Scientist: The target is BamE from an unclassified Luteibacter, part of the machinery that assembles bacterial outer membrane proteins.

Its sequence is: MSKLDTVSGTEVTQEKLKSFQKGKTTRQEVIAALGHPPQKSEVLGNEVWTYPFTRITAMPTSPNVSESTVFEFDKKGVLLKAYKTGGTPGKSGNPMLDAAGM

The starting design, an 80-residue minibinder, is: SIRALVLAIAKEMVRAFDNGDENAFHEYRLAFYKVLQKNGKRLGLSKKDKEKIKKLYSDSPDEEREGIKLLKEAIAELES

Structure prediction before any mutation:
């Protein structure tokens, strides 16, 4: 990562993502690791947390990064799913996902 | 159109499921929910349609698989 890169949001590495355990990790443990989520939504009453991340690279030969990390919790606050999506909500580079509000 | 968007997302969700692409599956499944939540009244979904859709979000792998089966059948009917 270049010192001149511009970063925004929360970088969640694949190693960090794998450290969270479905069926065991709680909302508070995710907050302890990543802080409070900037975006919350829900699916059928289950909380969904989104941590967007961007990196604008200083070198034109290096690709910019835009992705989000999503956590879904059950009604008891226990992790159901953790995964990556492309881009930030509304700016994924995929017109279908952008139209859906992803 | 909203109906075209819903169909396109549904097809990508099914493709991701069948290919074992878990991140893509979760991504398109979330997109599917958001579009249906925002546009549900315009789409005119029946009670039976909503019950079938709910299976896609079940924690039970068997019920999720049934939801995908029903979604494939709906796609095939719309394209026939």
């Amino acid at each position: 990562m270049s010192k001149l890169d511009t970063v925004s949001g929360t970088e969640v590495t694949q190693e960090k993502l794998k450290s969270f355990q479905k069926g065991k990790t709680t909302r508070q443990e995710v907050i302890a690791a990543l802080g409070h989520p900037p975006q919350k939504s829900e699916v059928l009453g289950n909380e969904v947390w989104t941590y967007p991340f961007t990196r604008i690279t200083a070198m034109p030969t290096s690709p910019n990064v835009s992705e989000s990390t999503v956590f879904e919790f059950d009604k008891k606050g226990v992790l159901l799913k953790a995964y990556k999506t492309g881009g930030t909500p509304g700016k994924s580079g995929n017109p279908m996902l952008d139209a859906a509000g992803m | 159109s909203i109906r075209a968007l819903v169909l396109a997302i549904a097809k990508e969700m099914v493709r991701a499921f069948d290919n074992g692409d878990e991140n893509a599956f979760h991504e398109y499944r979330l997109a599917f929910y958001k579009v249906l939540q925002k546009n549900g009244k315009r789409l005119g979904l029946s009670k039976k349609d909503k019950e079938k859709i709910k299976k896609l979000y079940s924690d039970s792998p068997d019920e999720e698989r049934e939801g995908i089966k029903l979604l494939k059948e709906a796609i095939a009917e719309l394209e026939s």

Where does it sit?

Colleague: Binder helices 1 and 2 cover a hydrophobic target patch of Met96, Leu97, Ala99, Ala100 and Met102. Helix 2 also crosses the target's strands near Val43, Lys81 and Tyr83. All structures and effects on binding here are computed, not measured.

Scientist: What does the swap V35F do?

Colleague: It is predicted to be tolerated, with no real gain, so the parent sequence, our best so far, stays. On helix 2, binder Val35 touches target Ala100. Phenylalanine also reaches Ala99, but the extra contact seems to count for little.

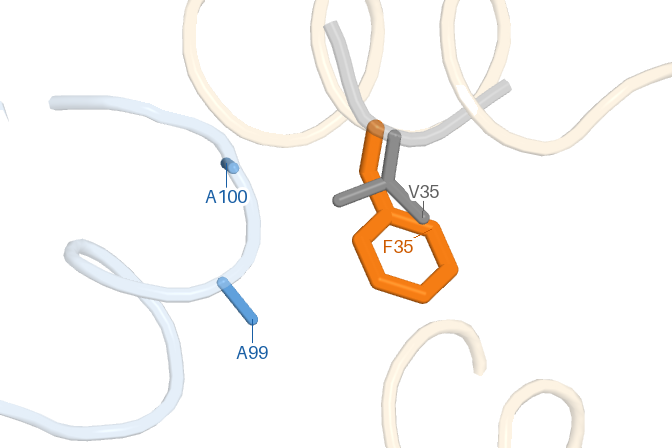
V35F beside target Ala99 and Ala100, with the old side chain gray, the new one orange and target residues blue. In every panel, a dashed line is a polar contact in that particular model; a bond that most other predictions lack is treated as absent in the text.

Scientist: And R29K, on the same helix?

Colleague: The calculation disfavors it. Binder Arg29 rests against target Lys81 despite their like charges. Lysine stays close but loses the packing, which may leave repulsion without compensation.

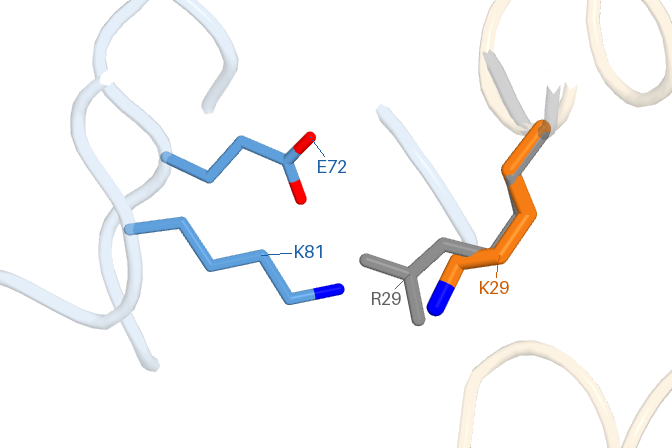
R29K with target Glu72 and Lys81.

Scientist: What about A31R?

Colleague: It is predicted to impair binding. Binder Ala31, on helix 2, nestles against target Met102. Arginine adds a hydrogen bond to that residue's backbone, but the binder shifts and helix 1 loses contacts with target Met96 and Ala99. The space probably suits a small side chain.

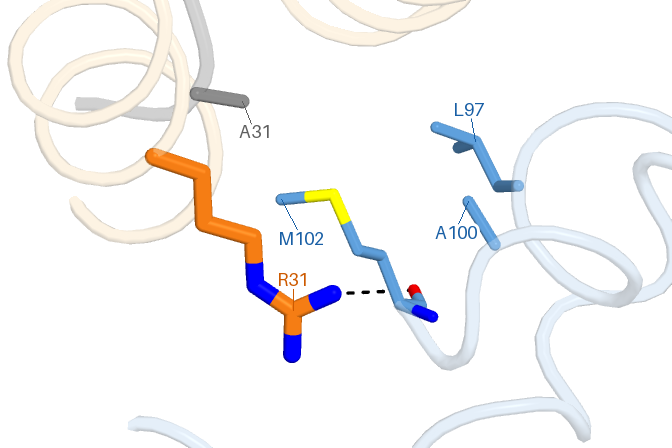
A31R among target Leu97, Ala100 and Met102.

Scientist: How does D59F fare, in a binder loop?

Colleague: It is predicted to improve binding and enters the parent sequence. Aspartate lies against target Leu80, whereas phenylalanine hydrogen-bonds through its backbone to target Lys81. Binder Asn23 gains a bond to the target's Lys84 backbone and binder Leu30 reaches target Val43 and Val48, though other contacts go. The benefit may come from this resettling.

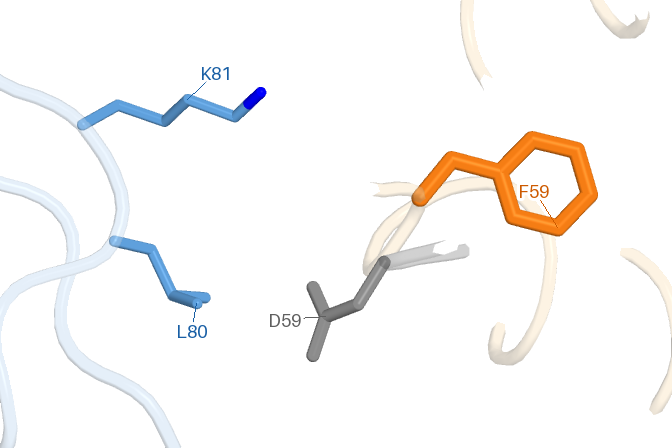
D59F next to target Leu80 and Lys81.

Scientist: What happens with E64R, on helix 4?

Colleague: It is predicted to be severely damaging. Binder Glu64 forms a salt bridge with target Lys81, and reversing its charge probably turns attraction into repulsion. This candidate cannot be placed reliably, so its contacts are unknown.

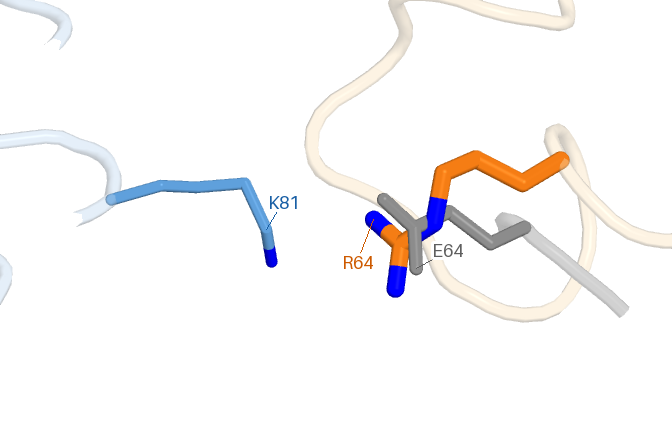
E64R with target Lys81.

Scientist: And E64I?

Colleague: The calculation disfavors that too, though less heavily. Isoleucine loses the salt bridge and finds no lasting partner. Both swaps suggest that the negative charge matters here.

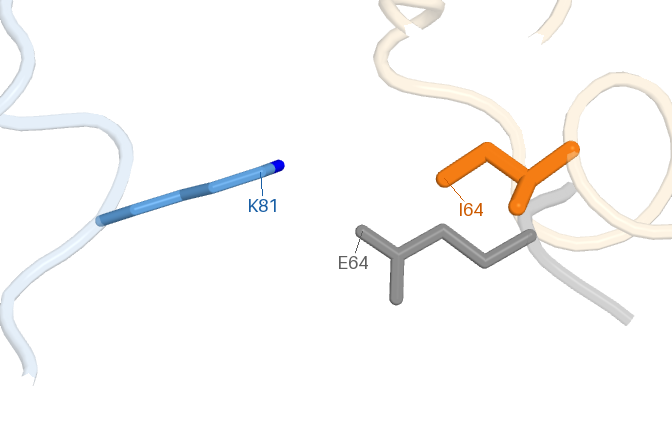
E64I with target Lys81.

Scientist: What of L5A+H26R?

Colleague: The pair is predicted to impair binding greatly, and no dependable placement emerges. In the parent sequence, Leu5 on helix 1 touches target Met96 and Ala99, and His26 on helix 2 touches target Lys81 and Tyr83. Lost hydrophobic packing or added charge repulsion could be responsible, but the two cannot be separated.

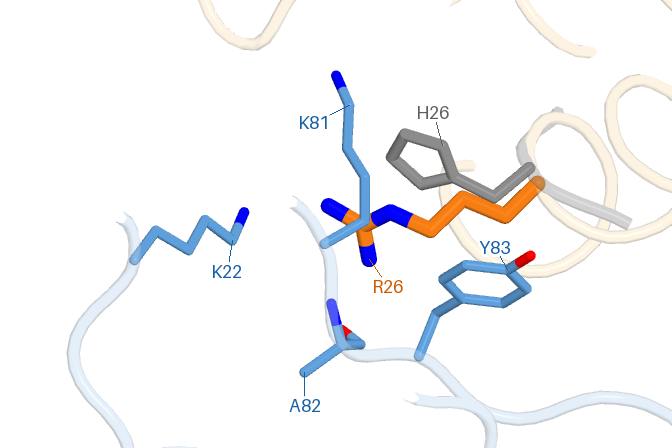
H26R, overlaid on the earlier design's pose, near target Lys81 and Tyr83.

Scientist: How about E27D, on helix 2?

Colleague: The calculation disfavors it. Aspartate keeps glutamate's contacts with target Thr85 and Leu97 and adds a bond to the Gly86 backbone. However, binder Asn23, His26 and Leu30 all lose contacts, perhaps because the helix adjusts to the shorter side chain.

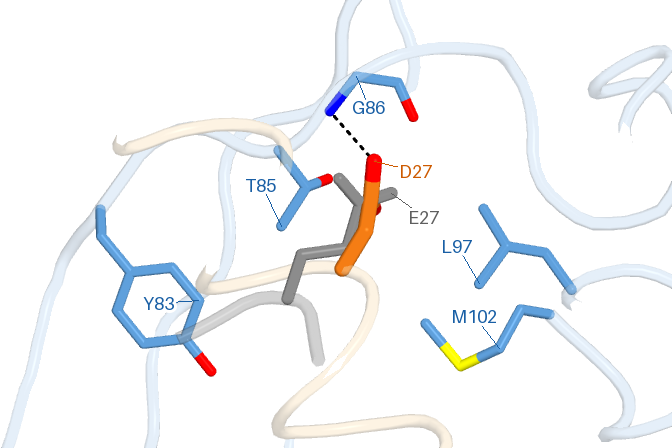
E27D beside target Thr85, Gly86 and Leu97.

Scientist: And the candidate H26N+Y57F?

Colleague: It is favored by the calculation, and both swaps carry forward. Binder Asn26 keeps histidine's packing and adds a hydrogen bond to target Lys81. On helix 3, Phe57 still touches target Val43 and Leu44 but gives up Asn46 and a hydrogen bond to Glu72. Binder Glu27 and Tyr33 regain bonds to the target backbone. Neither swap can take the credit alone.

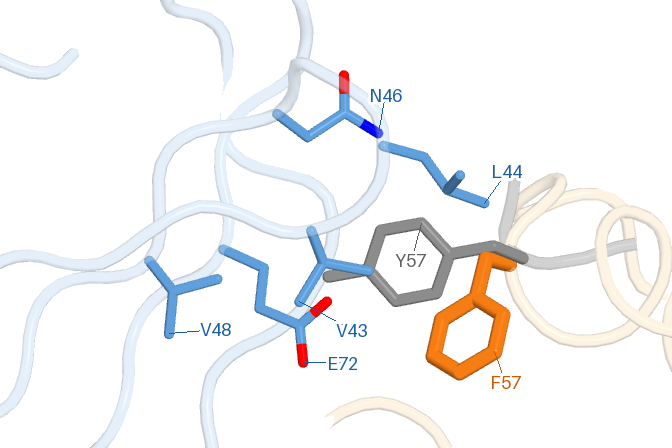
Y57F among target Val43, Leu44, Asn46 and Glu72.

Scientist: What does E27R do?

Colleague: It is predicted to impair binding. Arginine still lies against target Thr85 and Leu97 but loses the bond to the Gly86 backbone. Aspartate makes that bond and also falls short, so glutamate's length and charge may both count.

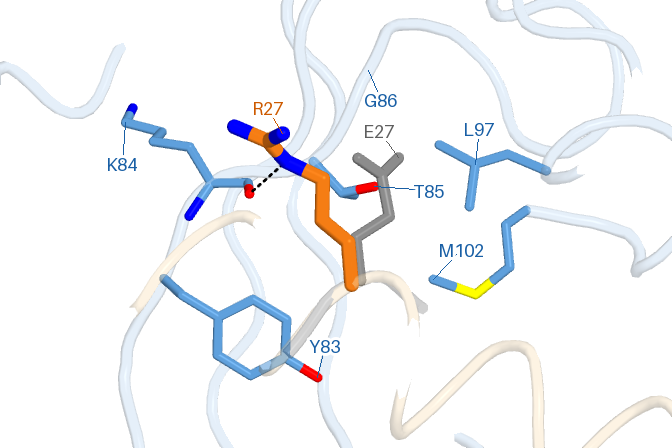
E27R near target Thr85, Gly86 and Leu97.

Scientist: What about N23R+Y33E, both on helix 2?

Colleague: The calculation strongly disfavors it. Binder Arg23 trades a bond to the target's Lys84 backbone for one to Gly86 and a salt bridge with target Glu67. Binder Glu33 still touches target Val43 and Leu44 but loses tyrosine's bond to the Leu44 backbone, and binder Leu5 and Asn26 lose contacts too. A charge replacing a ring on that hydrophobic surface may be costly, though either swap could be responsible.

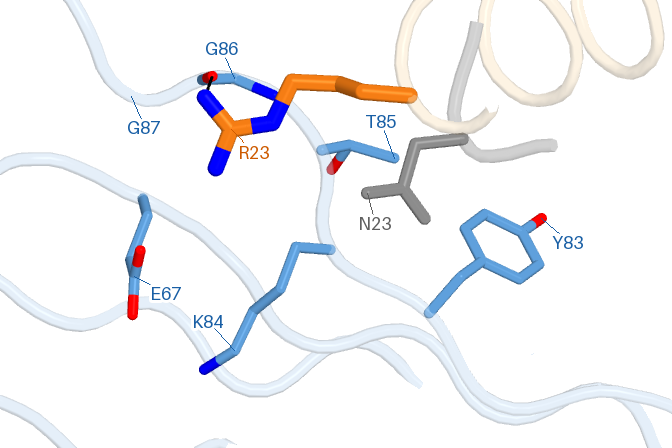
N23R with target Glu67, Lys84, Thr85 and Gly86.

Scientist: And R29A+Y33V?

Colleague: It is predicted to be damaging. Binder Arg29 now has a salt bridge with target Glu72, which alanine cannot make. Binder Val33 keeps tyrosine's packing partners but not its hydrogen bond, and the bridge from binder Glu64 to target Lys81 also goes. Together, these polar losses probably outweigh the contacts gained elsewhere.

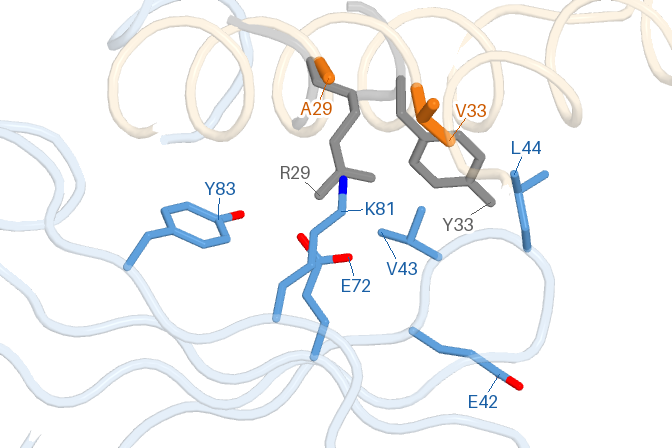
R29A+Y33V with target Val43, Leu44, Glu72 and Lys81.

Scientist: How does R29K fare in the present parent sequence?

Colleague: Here it is predicted to impair binding sharply. Lysine loses both the bridge to target Glu72 and the packing against Lys81, while binder Asn23 lets go of target Lys84. Positive charge alone seems no substitute for arginine's reach and broad, flat tip.

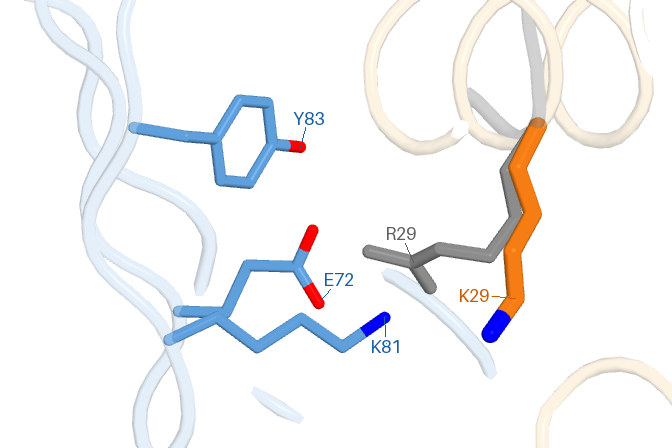
R29K beside target Glu72, Lys81 and Tyr83.

Scientist: What about its neighbor, L30F?

Colleague: It is predicted to be very damaging. Binder Leu30 touches target Met102, and phenylalanine keeps that while adding Val43 and Val48. The contacts do not explain the result, though the ring may be too bulky.

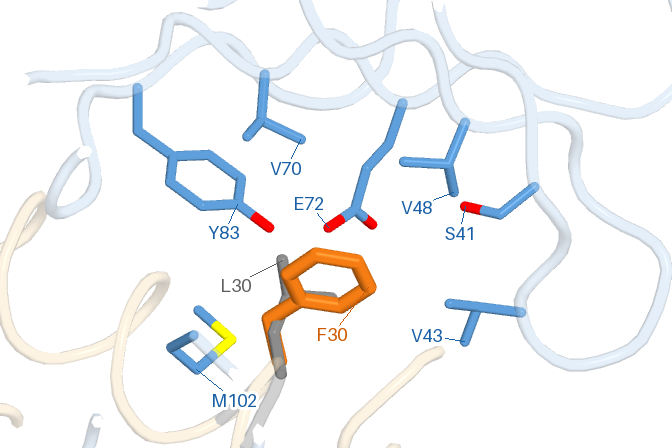
L30F among target Val43, Val48 and Met102.

Scientist: And Q37E, farther along helix 2?

Colleague: It is predicted to be advantageous and joins the parent sequence. Glutamine has no consistent partner, whereas glutamate lies against target Val43 and Leu44 and hydrogen-bonds to the Leu44 backbone. Binder Leu30 and Lys34 also reach target Val43. Anchoring this end of the helix may outweigh the hydrogen bonds lost at binder Asn26 and Glu27.

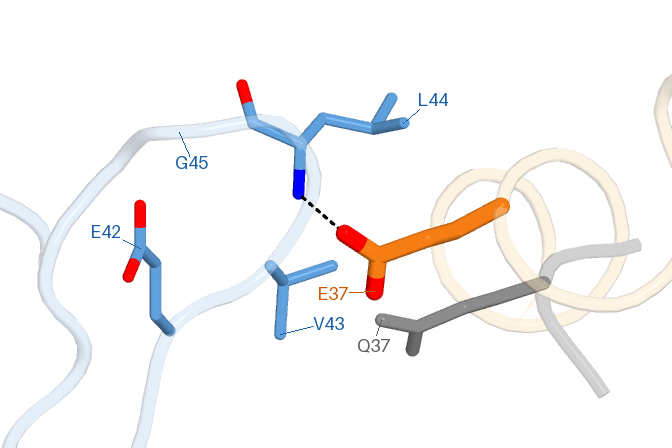
Q37E beside target Glu42, Val43, Leu44 and Gly45.

Scientist: What happens with I9D+E27A?

Colleague: The pair is disfavored by the calculation. On helix 1, binder Asp9 touches target Met96 as isoleucine does, but sets a charge against that hydrophobic side chain. Binder Ala27 keeps target Thr85 but no longer reaches Leu97. Binder Leu5, Ala31 and Lys34 also lose contacts, although Asn26 regains its bond to target Lys81. A poorer fit to the hydrophobic patch is plausible, but neither swap can be blamed alone.

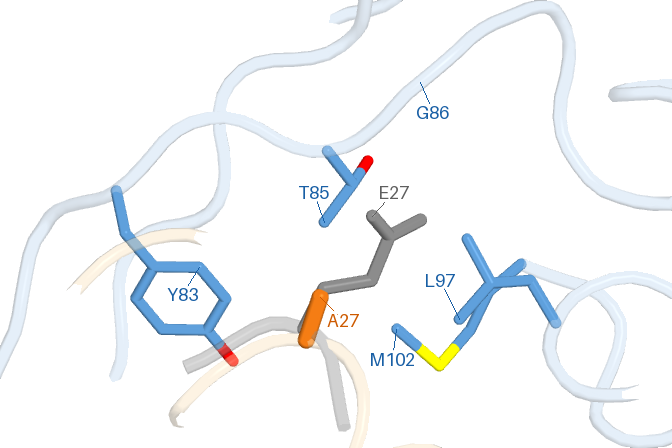
E27A near target Thr85, Gly86 and Leu97.

Scientist: Which candidate is best overall?

Colleague: The one carrying H26N+Q37E+Y57F+D59F. It is predicted to bind far better than the starting design, with a confidently modelled interface.

Its sequence is: SIRALVLAIAKEMVRAFDNGDENAFNEYRLAFYKVLEKNGKRLGLSKKDKEKIKKLFSFSPDEEREGIKLLKEAIAELES

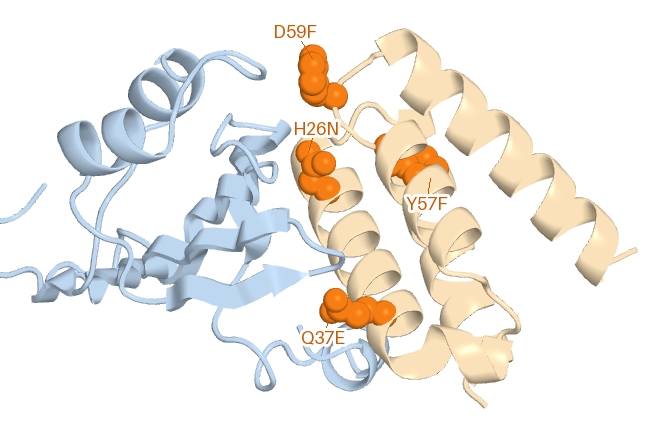
The final complex, with the target pale blue, the binder pale orange and side chains that differ from the start as orange spheres.

Scientist: So what does this target want from a binder?

Colleague: The predictions favor a binder that covers target Met96 with Leu5, Ala8, Ile9 and Tyr28, and meets target Met102 with a medium-sized Leu30 and a small Ala31. They favor Arg29 opposite target Glu72, an acidic residue at binder position 64 opposite target Lys81, and glutamates at binder positions 27 and 37, beside target Thr85 and Leu44 respectively. Binder Phe59 is favored in the loop, while Asn26 and Phe57 are supported only as a pair. Binder Tyr33 seems worth keeping, though no swap isolates it.

The calculation argues against extra bulk at binder positions 30 and 31, losing the negative charge at 64, and even conservative swaps at 27 and 29. More contacts alone do not guarantee better predicted binding.